The starting design was an 89-residue minibinder against a bacterial DUF4440 domain-containing protein. All structures and outcomes here were computed by structure prediction, and none was measured in an assay.

Target: MTKMPWRHSIPNTRRRSKTTISPSWIVSWPILADDFALVTGLGKTYTKTDLLNEARSKRTVYEHQEDSAQKVRVWGDTAVVTALLWAKGTEEGKPFDYKLWFSDTYVRTPAGWRYVFGQASTRLPKAP

Starting design: MEEEEELSEDVLELLAIILLAAIWYYAEFFPNGHPVNVVFPLGDDGVLRVRLDEDTIFEILEELYDGIHDPEIREFILEMMKEFEERRR

Backbone model:
Amino acid sequence: MTKMPWRHSIPNTRRRSKTTISPSWIVSWPILADDFALVTGLGKTYTKTDLLNEARSKRTVYEHQEDSAQKVRVWGDTAVVTALLWAKGTEEGKPFDYKLWFSDTYVRTPAGWRYVFGQASTRLPKAP
Amino acid sequence: MEEEEELSEDVLELLAIILLAAIWYYAEFFPNGHPVNVVFPLGDDGVLRVRLDEDTIFEILEELYDGIHDPEIREFILEMMKEFEERRR
């Protein structure tokens, strides 16, 4: 599981007085469209609800997560962002360290721009 | 002429959503992450380059707050600013 949108994941209820109040924006992220979809490199589709549930799972601990090489392209009411993800950490004790390319699609709606779709590649092969 | 001309409300809202998504992805690892660059084309010849890092994030969030009218997104921006203030060294 290697998706960017769910990587901001943890309602942190155990620390500071401010962090014991779960940020409401994690539960009702207004930026995602109601019909949002994310398709992984292996073809699995995540809905908005699936993404928020994965964020609460705490199965993954990130050591590094970085987006680079961002580009934004706009065609009328549609925009696409592409970027390179580097993700490193552990998932239930198993280490991972990979890169992949992703694209995110945004559409102008009557309420404003909304994030409607994401697609991730499979993990890039190691350098030769 | 590469103008930071007045951006239309539509373009500003798109930029705001893209930047907020990038900042949200980064929030878990702030300030440990690497700077993130967002490149936004301005017509045929120009680009807007926005760098997200420890030094720029608050100025960017303030500009987004000033330019966005949607109350839910404005509240979201204020919560992000508060979260980042709590995380500064």

The binder's first helix lay across a largely hydrophobic surface. Its Leu14, Ile17 and Ile18 gathered around target Tyr106, while Leu20, Ala21 and Trp24, joined by Phe76 from the third helix, covered target Trp25, Trp29 and Ile31. Binder Asp10 and Asp70 formed salt bridges with target Arg108 and Arg114, respectively. Each trial made substitutions in the binder and was compared with the template, the best design up to that point.

## Trial 1

Phe30Asn replaced a loop residue that had no stable contact with the target. Predicted binding stayed about level, and the template was kept. The binder shifted, but Asn30 only grazed target Tyr62, suggesting that this position contributed little.

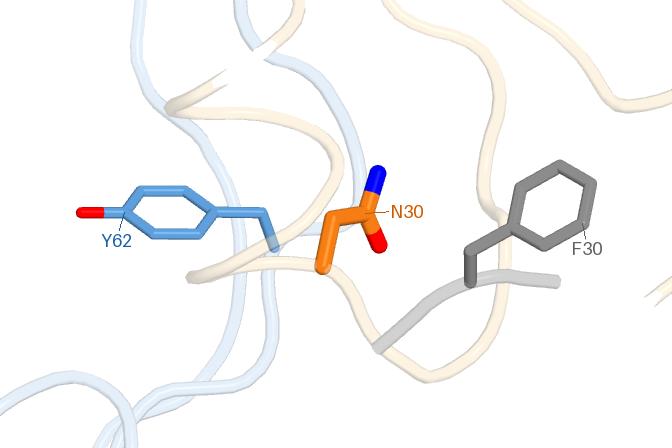
Phe30Asn beside target Tyr62, with the old side chain in gray, the new one in orange and target residues in blue. Throughout, dashed lines are the polar contacts of just the one model drawn; the description keeps to bonds found in a majority of the models.

## Trial 2

Trp24Met, Phe30Asn and Pro41Glu were combined. Trp24 had rested on target Trp25 and Trp29, whereas the other two had no lasting contacts. The mutant looked like an improvement in the model and became the template. Met24 lay against target Ile31, Glu41 formed a salt bridge with target Lys71, and Asn30 stayed unengaged. The flexible methionine or the new charge pair may have helped, but neither was tested alone.

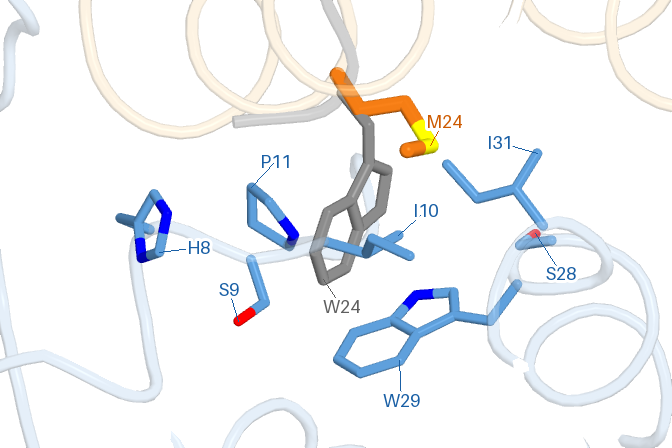
Trp24Met near target Ser28, Trp29 and Ile31.

## Trial 3

Glu13Ile, Ala21Ile and Asp70Gln altered residues that had, respectively, leaned on target Trp113, brushed Ile31 and Tyr106, and paired with Arg114. Checked in silico, the variant was a large downgrade and was dropped. It could not be placed reliably on the target. Loss of the salt bridge or crowding by a branched side chain might have been responsible.

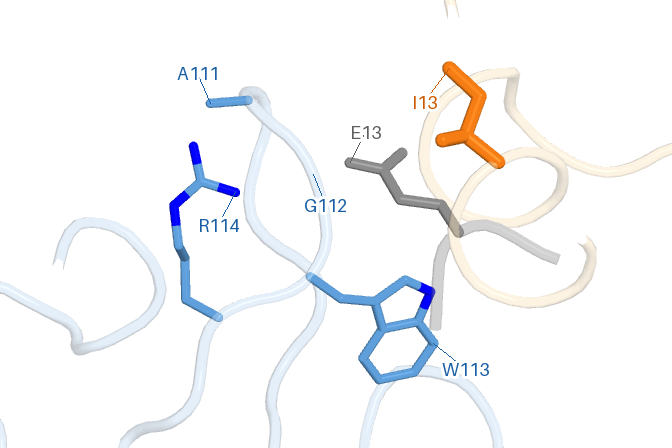
Glu13Ile near target Trp113 and Arg114.

## Trial 4

Tyr25Phe removed a hydroxyl from a residue that had touched target Gln65 and hydrogen-bonded to the backbone of Glu66. In this model, the substitution left the binder far better at binding, and it was carried forward. The binder repositioned, with Phe25 against target Trp29, Leu51 and Tyr115. Without its hydroxyl, the ring was probably easier to bury among these hydrophobic groups.

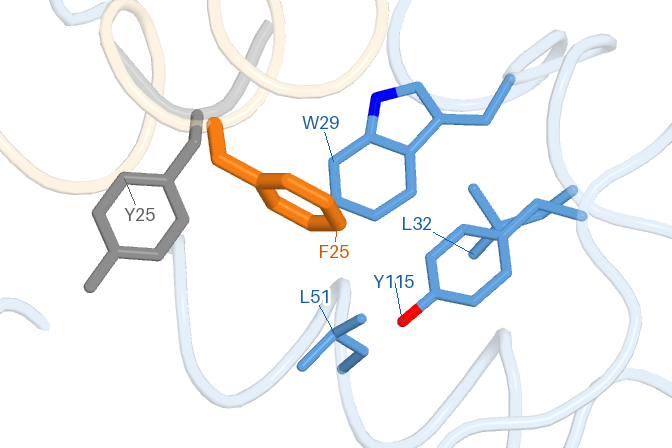
Tyr25Phe among target Trp29, Leu32, Leu51 and Tyr115.

## Trial 5

Met24Phe enlarged a side chain that had rested on target Trp29. Binding was predicted to fall sharply, so Met24 stayed. Phe24 reached target Trp25, Ile26 and Trp29, but the binder moved and its Phe25 lost target Tyr115. The rigid ring apparently gained contacts at its neighbors' expense.

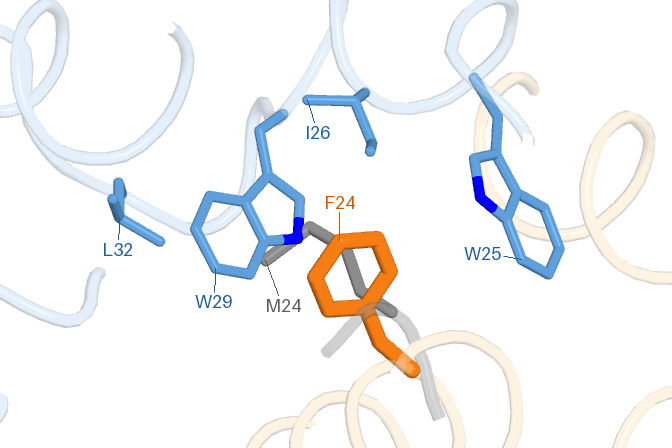
Met24Phe beside target Trp25, Ile26 and Trp29.

## Trial 6

Met24Phe was combined with Phe25Lys and Phe29Tyr. Met24 had contacted target Trp29; Phe25, target Trp29, Leu51 and Tyr115; and Phe29, target Glu54, Ala55 and Tyr62. The modelled mutant was a large step backward and was set aside. No dependable binding arrangement emerged. Met24Phe had been harmful alone, leaving the effect of the other two uncertain.

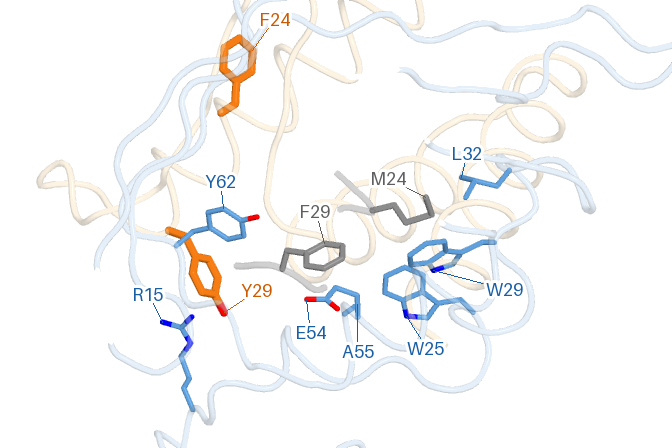
Phe29Tyr and Met24Phe near target Trp25, Trp29, Glu54, Ala55 and Tyr62.

## Trial 7

Phe25Lys and Phe29Tyr, replacing the same two rings, were joined by Phe76Arg, at a residue that had covered target Pro30 and Ile31. Computationally this was a severe downgrade, and the template stood. The complex could not be modelled with confidence. Arginine plausibly suited that nonpolar patch poorly, although it was not tested alone.

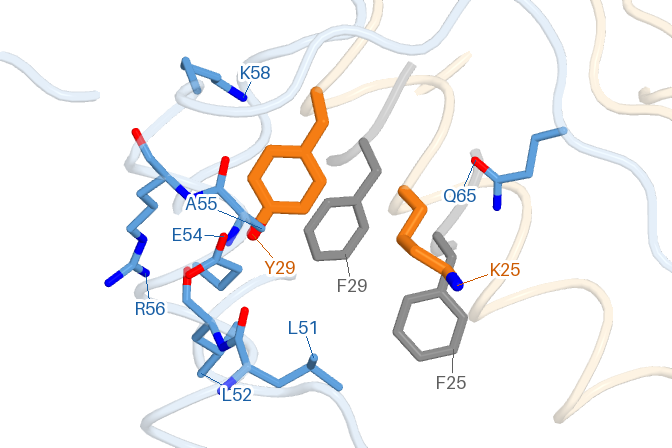
Phe29Tyr and Phe25Lys near target Leu51, Glu54, Ala55 and Gln65.

## Trial 8

Phe25Lys and Phe29Tyr were next combined with Ala21Met, where the alanine had touched target Ile31. The model indicated better binding, and all three entered the template. In a shifted arrangement, Met21 met target Tyr115, Lys25 formed a salt bridge with target Asp67, and Tyr29 lay against target Tyr62 and Gln65. Methionine may have taken over the hydrophobic role of Phe25, letting lysine pair with an acid. This would fit the failures in trials 6 and 7, which lacked Met21, though each carried another suspect substitution.

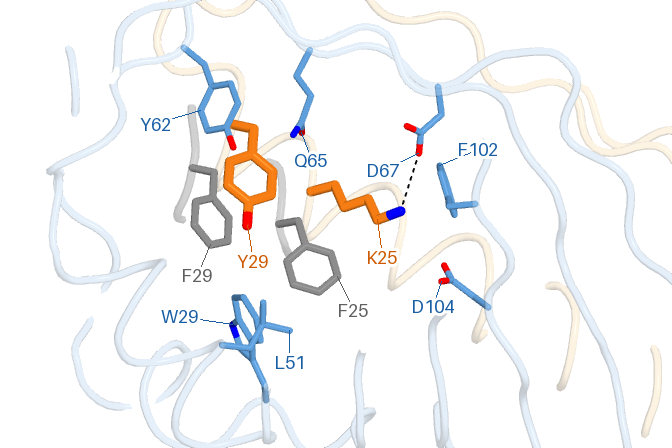
Phe29Tyr and Phe25Lys near target Tyr62, Gln65 and Asp67.

## Trial 9

Asp10Pro, Ala27Ile and Arg87Tyr were applied together. Asp10 had bridged to target Arg108 and made a backbone hydrogen bond to Trp113, Ala27 had touched target Trp25, and Arg87 had no settled partner. Expected binding dropped steeply, and the variant was discarded. Pro10 kept the hydrogen bond but not the salt bridge, Ile27 only skimmed target Trp25, and Tyr87 reached target Lys18. Binder Leu14, Ile17 and Ile18 each lost a contact, suggesting that the first helix had been unseated.

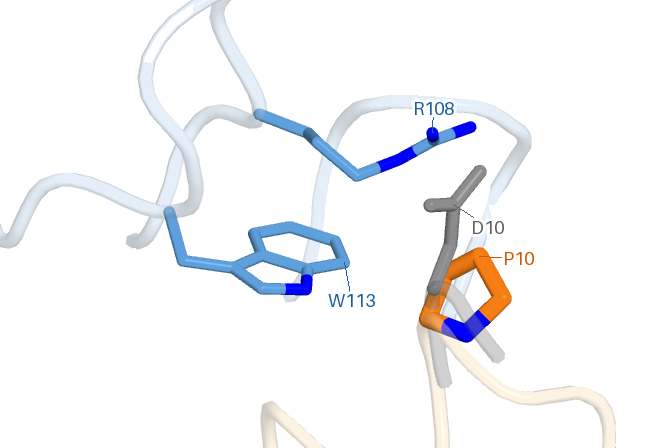
Asp10Pro beside target Arg108 and Trp113.

## Trial 10

Glu86His changed a third-helix residue with no persistent target contact. The mutant looked much worse in the prediction and was not kept. His86 also found no partner, while binder Ile17, Leu20 and Ile73 lost contacts as the binder moved. The local contacts did not explain so large an effect.

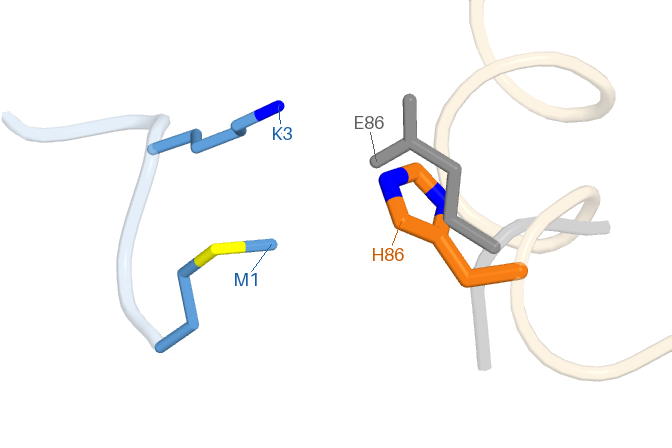
Glu86His with target Met1 and Lys3.

## Trial 11

Met24Phe, Phe76Arg and Lys82Arg were combined. Met24 had contacted target Trp29 and Ile31, Phe76 had covered target Trp25, Trp29 and Pro30, and Lys82 had no regular contact. In silico, this was a major downgrade, leaving the template unchanged. No reliable placement was found, possibly because two contacts around target Trp29 were disturbed at once.

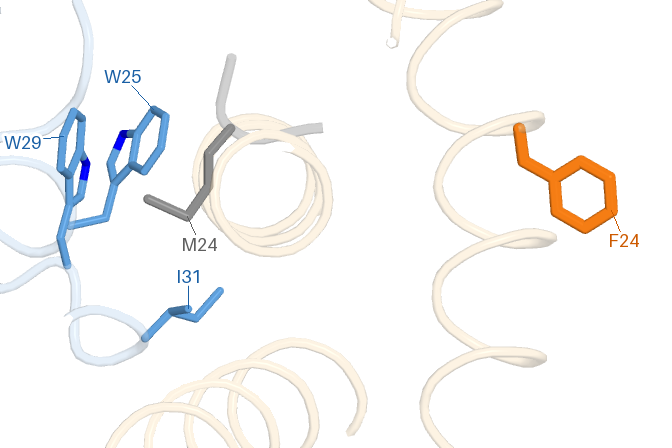
Met24Phe near target Trp25, Trp29 and Ile31.

## Trial 12

Met24Phe was tried with Glu28Phe and Asn37Ile. Met24 had sat on target Trp29 and Ile31, Glu28 had touched target Ala55, and Asn37 had grazed target Asp67. The model left this binder worse at binding, and it was not adopted. Both new rings reached target Ile26 and Ala55, among others, and Ile37 made backbone hydrogen bonds with target Gln65 and Asp67. However, binder Ile18 and Phe40 lost target Val72, so the added bulk may have pulled the binder away from established contacts.

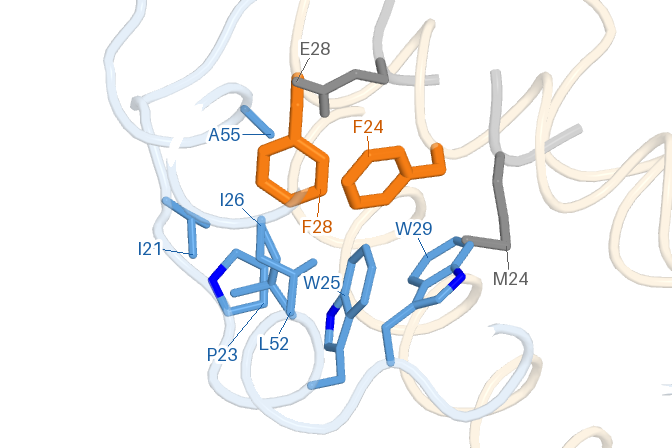
Glu28Phe and Met24Phe near target Trp25, Ile26, Trp29 and Ala55.

## Trial 13

Asp10Pro and Phe76Arg were combined with Asn32Glu. Asp10 had paired with target Arg108, Phe76 had covered target Trp25, Trp29 and Pro30, and Asn32 had brushed target Lys18. Binding was predicted to decline greatly, and the template was retained. Pro10 lacked the salt bridge, Arg76 kept only target Trp29, and Glu32 approached the like-charged target Glu63. Any of these could have contributed.

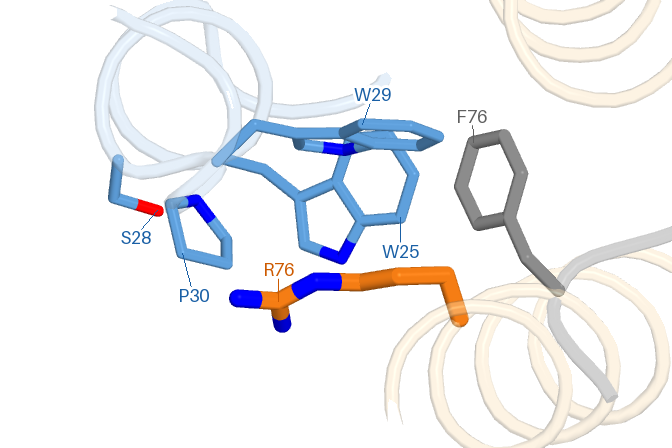
Phe76Arg near target Trp25, Trp29 and Pro30.

## Trial 14

Glu83Ile replaced a residue in glancing contact with target Ile21, Ser22 and Trp25. The computed result was a step backward, so Glu83 remained. Ile83 found no consistent partner, and binder Ile17 and Ile73 lost target Tyr106 and Arg114, respectively. The reason for these distant changes was unclear.

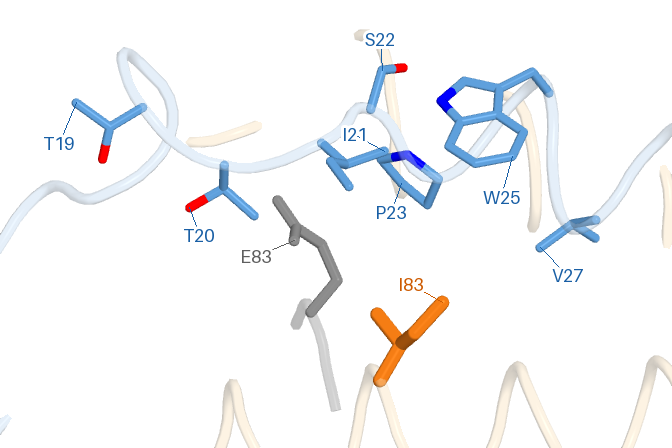
Glu83Ile near target Ile21, Ser22 and Trp25.

## Trial 15

Leu20Glu put an acid in place of a side chain that had rested on target Ile31. The simulation showed a large downgrade, and the substitution was rejected. The binder had no well-defined position, probably because burying a carboxylate against isoleucine is costly.

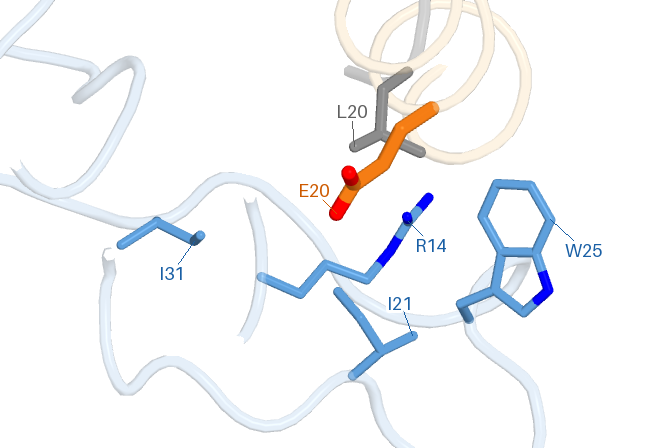
Leu20Glu near target Trp25 and Ile31.

## Trial 16

Val39Glu changed a strand residue that had lightly touched target Gln70. In the model, binding appeared far weaker, and Val39 was kept. No trustworthy complex was obtained. Glutamate may have destabilized the strand or been repelled by nearby target Glu66 and Asp67.

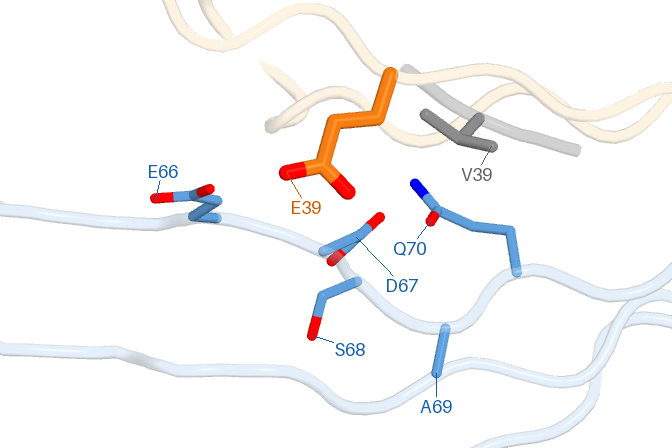
Val39Glu near target Glu66, Asp67 and Gln70.

## The final design

The best design came from trial 8 and carried Ala21Met, Trp24Met, Tyr25Lys, Phe29Tyr, Phe30Asn and Pro41Glu relative to the start. It was predicted to bind far better than the starting design, with a confidently modelled interface.

Final design: MEEEEELSEDVLELLAIILLMAIMKYAEYNPNGHPVNVVFELGDDGVLRVRLDEDTIFEILEELYDGIHDPEIREFILEMMKEFEERRR

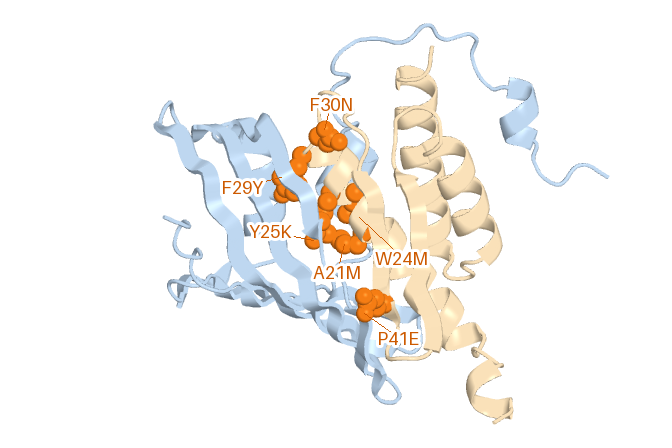
The final complex, with the target in pale blue, the binder in pale orange and side chains that differ from the start as orange spheres.

## What the target wants

The predictions favored a hydrophobic face on the binder's first helix: Leu14, Ile17 and Ile18 around target Tyr106, Leu20 on target Ile31, and a flexible Met24 against target Trp29 and Ile31, supported by an aromatic Phe76. Target Tyr115 seemed to reward a hydrophobic partner, either Phe25 or Met21. Around this core, the best model paired binder Asp10, Lys25, Glu41 and Asp70 with target Arg108, Asp67, Lys71 and Arg114, respectively, and the binder's strand made backbone hydrogen bonds to target Gln70 and Val72. Lys25 succeeded only alongside Met21 and Tyr29.

The predictions disfavored phenylalanine at binder position 24 and glutamate at 20 or 39. Proline at 10 and arginine at 76 always accompanied large losses, although neither was tested alone. Even the peripheral Glu83 and Glu86 were better left in place, and new contacts did not pay when established ones were lost.